The target is a stefin-C-like protein from Cebidichthys violaceus.

Target sequence: MTSQLTSTDLVTMAGAEGWSDTMDANQEIQTICDQEKPQVQTMTGANYVDFKAVKYRNKSVRGGQNLIIKVFVGEDDYIHLSLYEPFDGKVQIRGVKQKRTKEDELTPFPN

Starting nanobody, numbered sequentially along the chain: QVQLQESGGGLVQPGGSLRLSCAASGTLSDDGVYGWYRQAPGKERELVASILSEVGKNYAESVEGRFTISRDNVKNTLYLQMNSLKPEDTAMYYCRDLDGSSWGQGTQVTVSS

Predicted starting complex, target first:
Amino acid sequence: MTSQLTSTDLVTMAGAEGWSDTMDANQEIQTICDQEKPQVQTMTGANYVDFKAVKYRNKSVRGGQNLIIKVFVGEDDYIHLSLYEPFDGKVQIRGVKQKRTKEDELTPFPN
Amino acid sequence: QVQLQESGGGLVQPGGSLRLSCAASGTLSDDGVYGWYRQAPGKERELVASILSEVGKNYAESVEGRFTISRDNVKNTLYLQMNSLKPEDTAMYYCRDLDGSSWGQGTQVTVSS
């Protein structure tokens, strides 16, 4: 039971509280990235030859989960994707950050 | 395909702020990707910011943290809030449907002391 000890106030006090540790991407995460790649390319104006998910974090939210994914896009270049994956319905892109490095942390995107 | 008209450019000092507007002639598509390009003299146009729906945002690295793109679906208008402006931001700014093929007249932003 996660009643009073997991209140909304507790979640908001820590900023990134409620986000998982950074984990290695898996095939499920890669599949989501592949599905969203065309829309990401429209948003960034790029044509990515490499589009490989490397790391991710997730956070349970009302109606689904938020994902932050580090994606390798070639030549030591990375992007971060912020996505919302609803329990039912299509994945939604919430943001993209370009020109990230292998070492950049997966921080929550500002609102 | 809706027509998009830019406004809000001007002359501003370094460190200043401007808000650009992009008025649509009709309803902005919920699934459309819209955004702002800029072109400085002698340079190619570059994508500055783009937005998908009301929340999916992308920025060029050079403006990240300083510029904010948004859209107002009641007014069918896109905005680019530009803060902490630098001389390097001097350019003609264009808004566009990123899946479209046409360009507007643009609005000039000049950042100089």
């Amino acid at each position: 039971m996660t009643s009073q000890l997991t209140s909304t106030d507790l979640v908001t006090m820590a900023g990134a509280e409620g986000w998982s540790d950074t984990m290695d991407a898996n095939q499920e995460i890669q599949t989501i990235c592949d599905q969203e790649k065309p829309q990401v390319q429209t948003m960034t104006g790029a044509n990515y030859v490499d589009f490989k998910a490397v790391k991710y974090r997730n956070k349970s939210v009302r109606g689904g989960q938020n994902l932050i994914i580090k994606v390798f896009v070639g030549e030591d270049d990375y992007i971060h994707l912020s996505l919302y994956e609803p329990f039912d319905g299509k994945v939604q892109i919430r943001g993209v950050k370009q020109k990230r490095t292998k070492e950049d942390e997966l921080t929550p995107f500002p609102n | 395909q809706v027509q998009l008209q830019e406004s809000g450019g001007g002359l501003v000092q370094p460190g200043g702020s401007l808000r650009l507007s992009c008025a649509a002639s009709g309803t902005l598509s919920d699934d459309g990707v819209y955004g702002w390009y800029r072109q400085a003299p002698g340079k190619e146009r570059e994508l500055v910011a783009s937005i998908l729906s009301e929340v999916g945002k992308n920025y060029a690295e050079s403006v990240e943290g300083r510029f904010t793109i948004s859209r107002d679906n009641v007014k069918n208008t896109l905005y680019l809030q530009m803060n902490s402006l630098k001389p390097e931001d001097t350019a003609m700014y264009y808004c566009r449907d990123l899946d479209g093929s046409s360009w507007g007249q643009g609005t000039q932003v000049t950042v100089s002391s």

Every structure and binding outcome here is a computed prediction, with no experimental measurement behind it.

## Design 1

Q: With serine 50 to valine, lysine 57 to valine and tyrosine 59 to asparagine, all in CDR2, is the nanobody expected to keep, gain or lose binding?

A: It likely loses a great deal, so the starting design remains the parent sequence. Ser50 hydrogen-bonds to the backbone of target Met43, which valine's side chain cannot do. The variant finds no reliable placement, however, and any of the changes could be responsible.

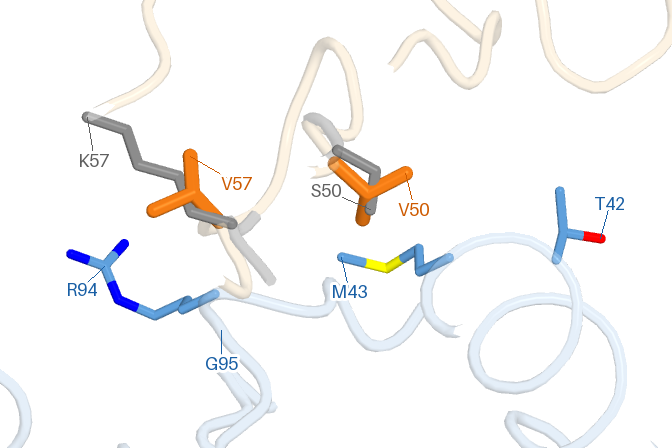
Lysine 57 to valine and serine 50 to valine, overlaid on the parent's pose near target Met43 and Arg94, with old side chains gray, new ones orange and target residues blue. Here and below, any dashes link polar atoms that lie close in one sampled model; only those that persist from model to model count as bonds in the text.

## Design 2

Q: Do aspartate 31 to glutamate and valine 33 to tyrosine in CDR1, with asparagine 58 to aspartate in CDR2, improve predicted binding?

A: No, they are a large step backward and are dropped. Val33 rests against target Thr42 and Met43, where tyrosine may be too bulky. Aspartate cannot donate Asn58's hydrogen bond to the target's Met43 backbone. Without a dependable model of the complex, both explanations are tentative.

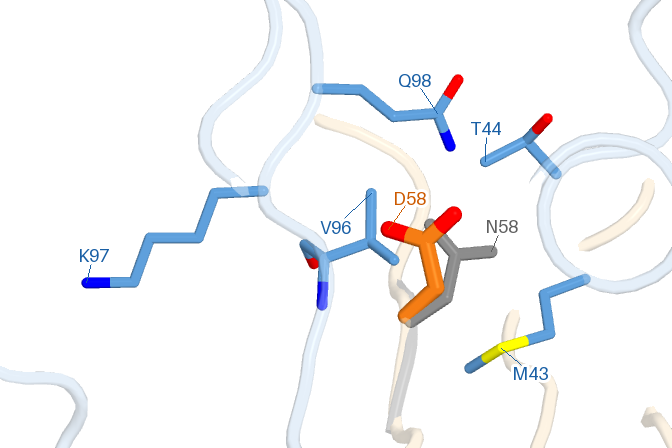
Asparagine 58 to aspartate, overlaid on the parent's pose near target Met43, Thr44 and Gln98.

## Design 3

Q: Is aspartate 99 to arginine, in CDR3, a predicted gain or loss?

A: Seemingly a gain, and it joins the parent sequence. Aspartate only grazes target Thr42. Arginine packs against it and hydrogen-bonds to target Gln39, suggesting that a longer side chain with a donor at its tip suits this helix.

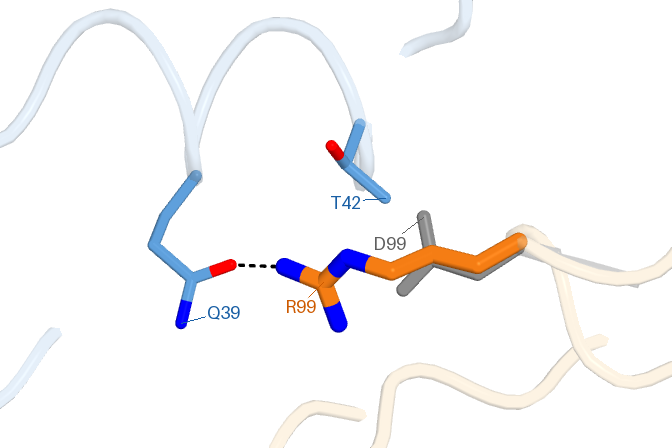
Aspartate 99 to arginine beside target Gln39 and Thr42.

## Design 4

Q: Which way does leucine 52 to asparagine, in CDR2, shift predicted affinity?

A: Neither way, so Leu52 stays. Leucine packs against target Gln39, Met43 and Ile93. Asparagine keeps the Met43 contact and hydrogen-bonds to Gln39 and the Ile93 backbone, apparently trading hydrophobic contact for polar bonds of similar worth.

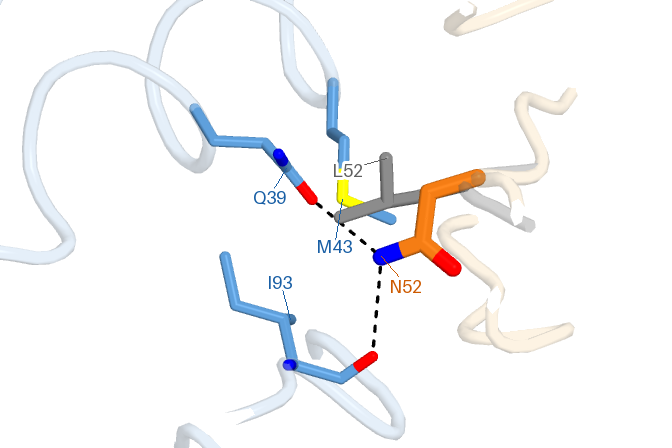
Leucine 52 to asparagine among target Gln39, Met43 and Ile93.

## Design 5

Q: With glycine 56 to leucine, in CDR2, is binding expected to hold, rise or fall?

A: It likely falls sharply, and glycine stays. Gly56 lies close to target Met43 and the strand from Ile93 to Gly95. The variant has no convincing pose, perhaps because leucine lacks room or the loop needs glycine's flexibility.

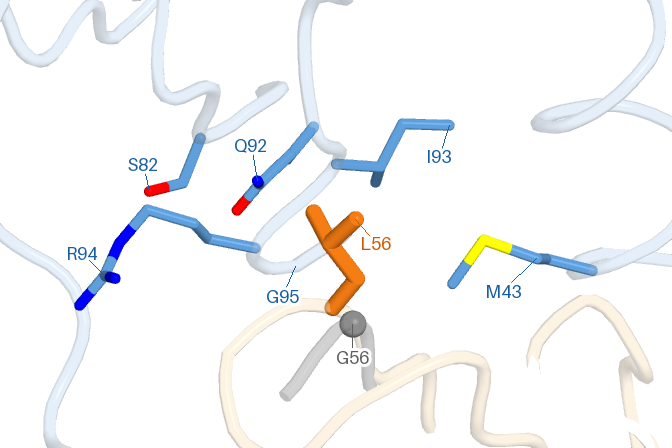
Glycine 56 to leucine, overlaid on the parent's pose near target Met43, Ile93, Arg94 and Gly95.

## Design 6

Q: Is asparagine 58 to serine a predicted improvement on the parent sequence?

A: Yes, and it is carried forward. Serine gives up the hydrogen bond to the target's Met43 backbone and the contact with Thr44, but still packs against Met43 and Val96 and bonds to Gln98. The binder's Tyr59 gains a backbone hydrogen bond to target Gln98, so the smaller residue may let the chains settle together.

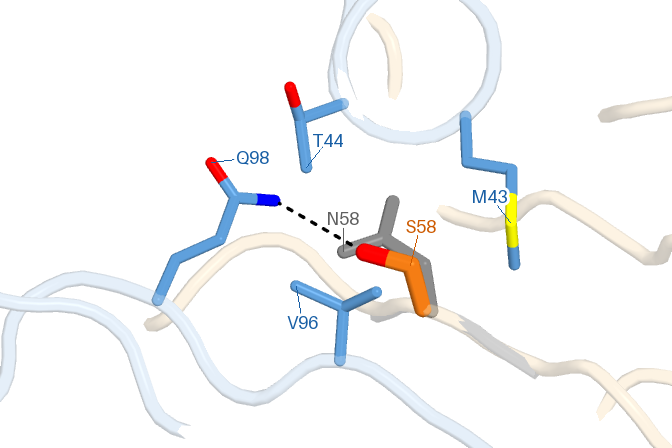
Asparagine 58 to serine among target Met43, Thr44, Val96 and Gln98.

## Design 7

Q: Do glycine 56 to valine, lysine 57 to threonine and arginine 99 to lysine add up to a modelled gain or loss?

A: Seemingly a heavy loss, and none is kept. Val56 packs against target Met43, Ile93 and Arg94, but position 57 loses its backbone pairing with target Val96, and position 99 its bond to target Gln39. Valine may wedge the strands apart, though its effect is not isolated.

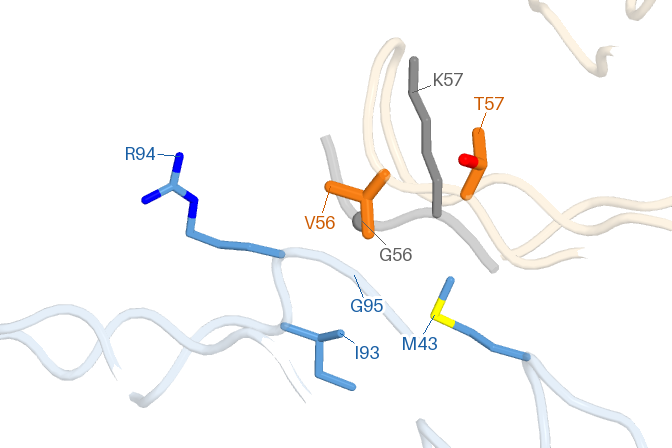
Glycine 56 to valine and lysine 57 to threonine near target Met43, Ile93, Arg94 and Gly95.

## Design 8

Q: Where does predicted affinity go with valine 55 to aspartate, serine 58 to leucine and leucine 98 to tyrosine?

A: Steeply downward, so the parent sequence stands. Asp55 packs against target Arg94, and Tyr98 keeps the contact with target Thr42. Leu58 touches more of the target than serine, yet the hydrogen bonds from binder positions 58 and 59 to target Gln98 disappear. That may contribute, but the changes cannot be separated.

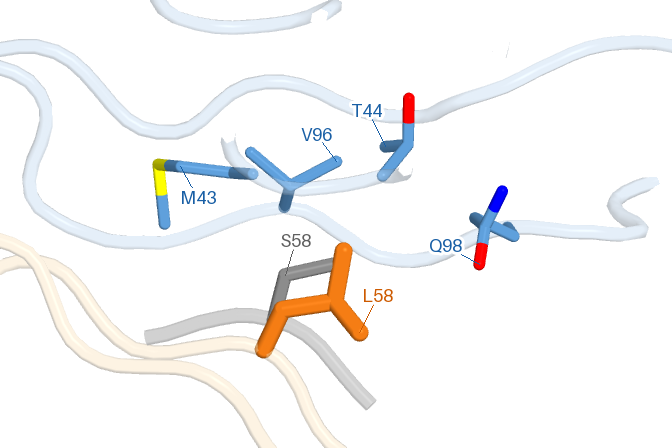
Serine 58 to leucine among target Met43, Thr44, Val96 and Gln98.

## Design 9

Q: Are serine 50 to lysine, leucine 52 to tyrosine and serine 58 to arginine expected to preserve, strengthen or weaken binding?

A: They likely weaken it greatly and are discarded. All the original residues pack against target Met43, and every replacement is larger. Crowding is plausible, but no trustworthy pose emerges to show it.

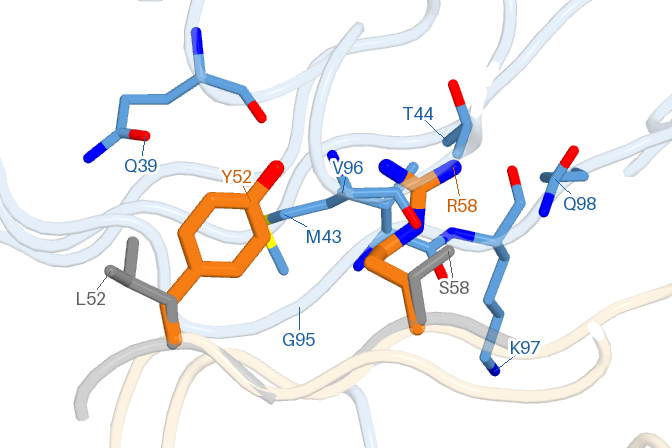
Serine 58 to arginine and leucine 52 to tyrosine, overlaid on the parent's pose near target Gln39, Met43 and Val96.

## Design 10

Q: Does leucine 52 to glycine improve predicted binding?

A: No, it is a major setback, and leucine stays. Glycine makes no lasting contact where leucine meets target Gln39, Met43 and Ile93. Since asparagine is tolerated, the site seems to need a side chain that fills it, whether polar or hydrophobic.

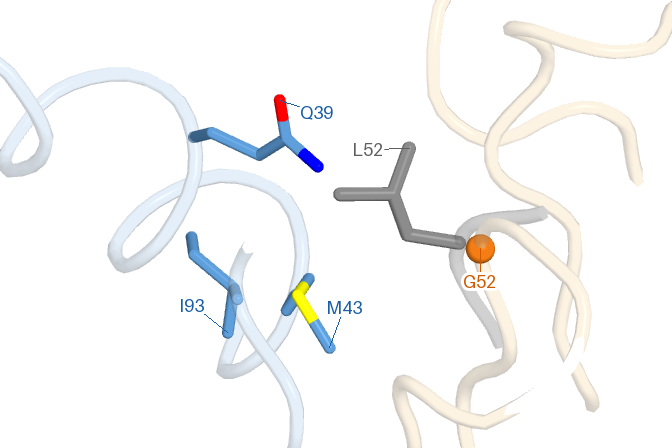
Leucine 52 to glycine near target Gln39, Met43 and Ile93.

## Design 11

Q: Is lysine 57 to phenylalanine a computed gain or loss?

A: Seemingly a wash, so lysine stays. The backbone pairing with target Val96 persists and extends to Arg94, while binder Leu98 loses contact with target Thr42. Position 57 appears to work through its main chain, with little need for a charge.

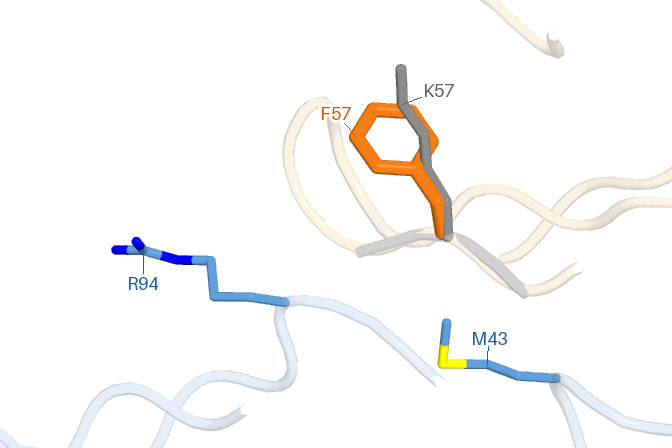
Lysine 57 to phenylalanine near target Met43 and Arg94.

## Design 12

Q: In which direction does arginine 99 to isoleucine move predicted affinity?

A: Downward, and arginine stays. Isoleucine only brushes target Thr42 and has no polar group to bond with target Gln39, which probably explains the decline.

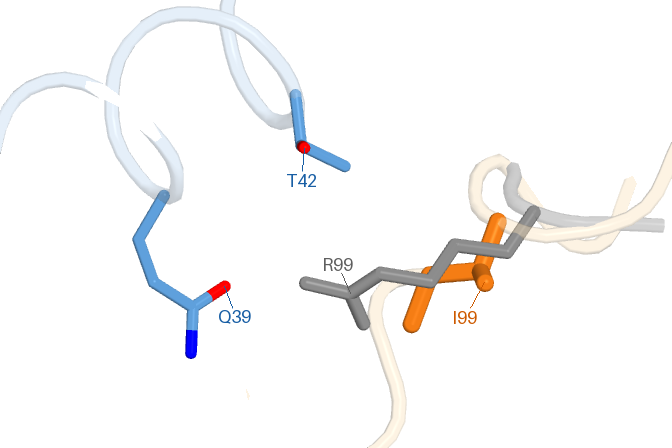
Arginine 99 to isoleucine beside target Gln39 and Thr42.

## Design 13

Q: Is the tyrosine 59 to arginine variant expected to keep, gain or lose binding?

A: It likely loses some and is set aside. The backbone bond to target Gln98 survives, and binder Lys57 adds backbone pairing with target Arg94. These contacts do not explain the loss.

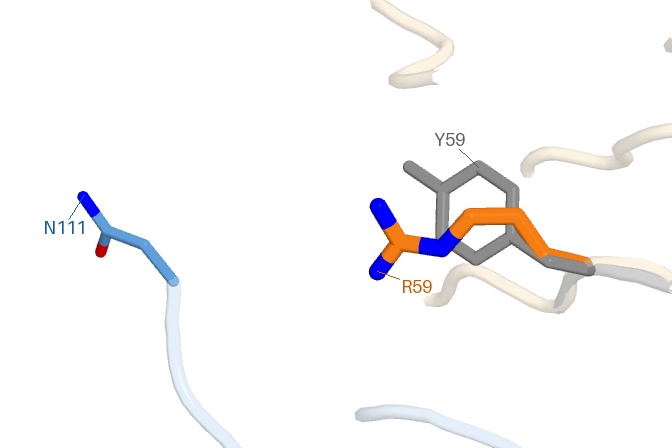
Tyrosine 59 to arginine near target Asn111.

## Design 14

Q: Do leucine 52 to asparagine, leucine 98 to isoleucine and serine 101 to aspartate improve on the parent sequence in the predictions?

A: Yes, and all are carried forward. Asn52 again hydrogen-bonds to target Gln39 and the Ile93 backbone, and binder Glu54 comes to rest on target Gln92. Ile98 touches target Thr42 as leucine does, while position 101 has no steady target contact either way. Asn52 alone is neutral in an earlier parent, so no single change earns the credit.

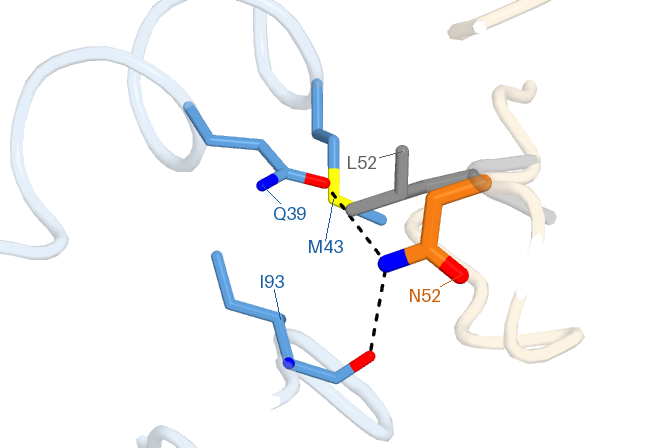
Leucine 52 to asparagine among target Gln39, Met43 and Ile93.

## Design 15

Q: Are asparagine 52 to valine, lysine 57 to glycine and isoleucine 98 to leucine together a predicted gain or loss?

A: Seemingly a large loss, and none is adopted. Val52 touches target Gln39 and Met43 but forfeits asparagine's hydrogen bonds and its link to Ile93. Gly57 still pairs with target Val96, and Leu98 still meets target Thr42. Poorer filling at 52 and a looser backbone at 57 could both contribute.

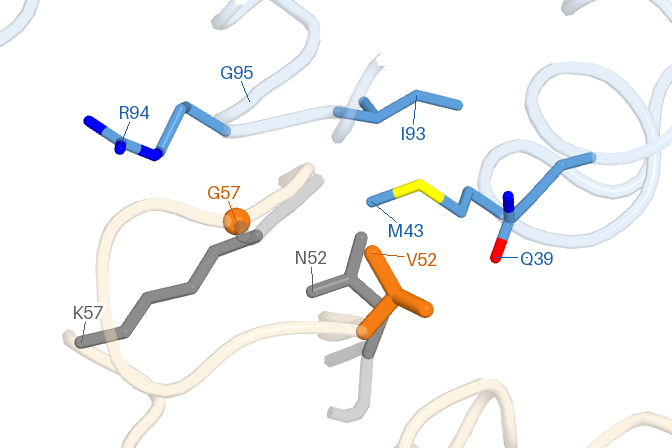
Asparagine 52 to valine and lysine 57 to glycine near target Gln39, Met43, Ile93 and Arg94.

## Design 16

Q: How does arginine 99 to tyrosine shift predicted affinity?

A: It is likely unchanged, so arginine stays. In this parent, arginine only lightly touches target Gln39, whereas tyrosine hydrogen-bonds to it and packs against Thr42. Those contacts bring no clear gain, but they fit the idea that a long, polar-tipped side chain suits the position.

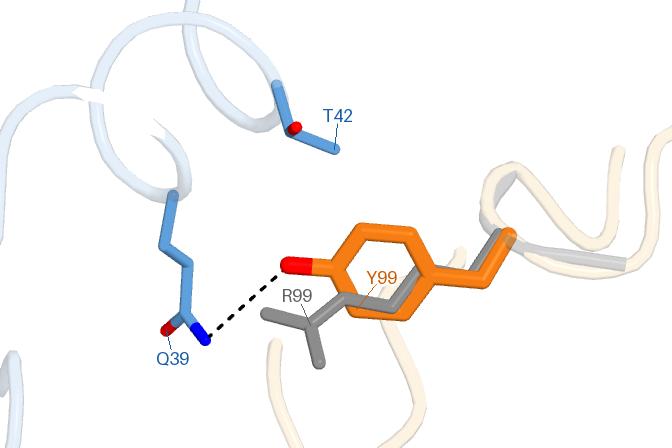
Arginine 99 to tyrosine beside target Gln39 and Thr42.

## Design 17

Q: With serine 58 to arginine alone, is binding expected to hold, rise or fall?

A: It likely falls drastically, and serine stays. Serine nestles against target Met43 and Val96 while bonding to Gln98. With arginine the complex cannot be modelled reliably, suggesting that this spot has no room for a long, charged side chain.

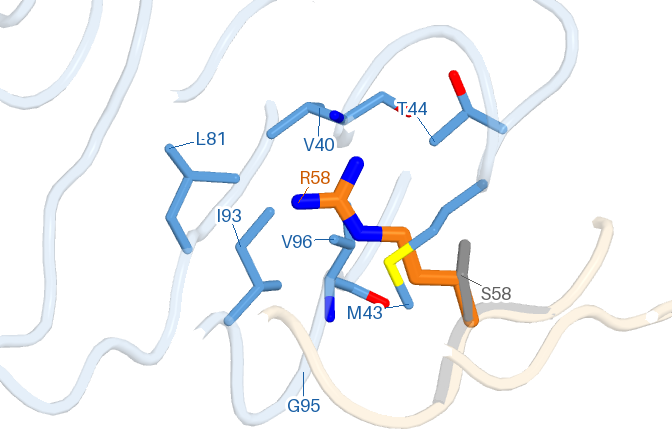
Serine 58 to arginine, overlaid on the parent's pose near target Met43, Thr44 and Val96.

## Design 18

Q: Is tyrosine 59 to leucine a predicted improvement?

A: No, it is on par, and tyrosine stays. The backbone bond to target Gln98 remains. The ring seems dispensable, although the arginine result suggests that side-chain identity still matters.

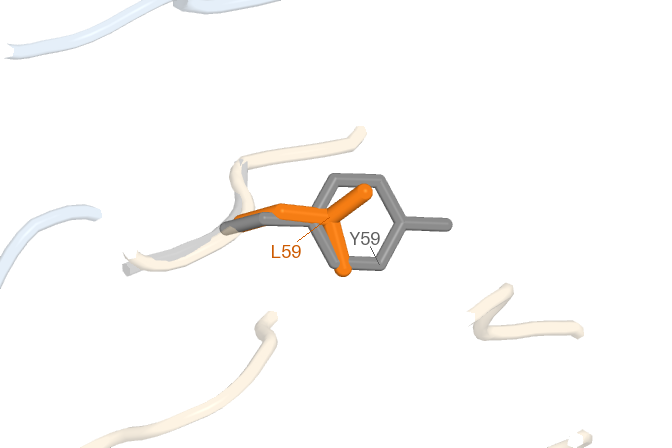
Tyrosine 59 to leucine, with no target residue close enough to be drawn.

## What the predictions favor

Design 14 is the best overall, with far better predicted binding than the start and a confidently modelled interface. It carries leucine 52 to asparagine, asparagine 58 to serine, leucine 98 to isoleucine, aspartate 99 to arginine and serine 101 to aspartate.

Final sequence: QVQLQESGGGLVQPGGSLRLSCAASGTLSDDGVYGWYRQAPGKERELVASINSEVGKSYAESVEGRFTISRDNVKNTLYLQMNSLKPEDTAMYYCRDIRGDSWGQGTQVTVSS

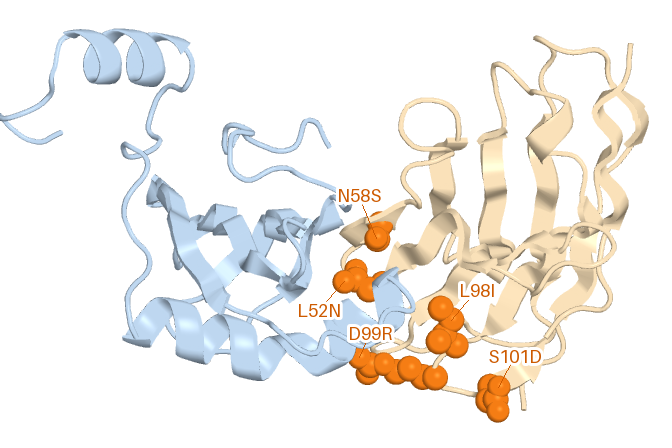
The final complex, with the target pale blue, the binder pale orange and the side chains that differ from the start as orange spheres.

The predictions favor a binder whose CDR2 fits around the target's helical Met43 and pairs with the neighboring strand. Binder Ser50 bonds to the Met43 backbone, while the main chain at 57 and 59 bonds to target Val96 and Gln98. Binder Val33, Leu47 and Ile98 add hydrophobic packing along the helix, and framework Glu61 and Glu64 meet target Lys99 and Arg100, though none of these is tested alone.

On the binder, the favored choices are asparagine or leucine at 52, glycine at 56, a small polar serine at 58, and a long hydrogen-bond donor such as arginine or tyrosine at 99, facing target Gln39. Position 57 accepts lysine or phenylalanine, and 59 accepts tyrosine or leucine. The predictions argue against emptying position 52, adding bulk at 56 or 58, placing arginine at 59, and using aspartate or isoleucine at 99.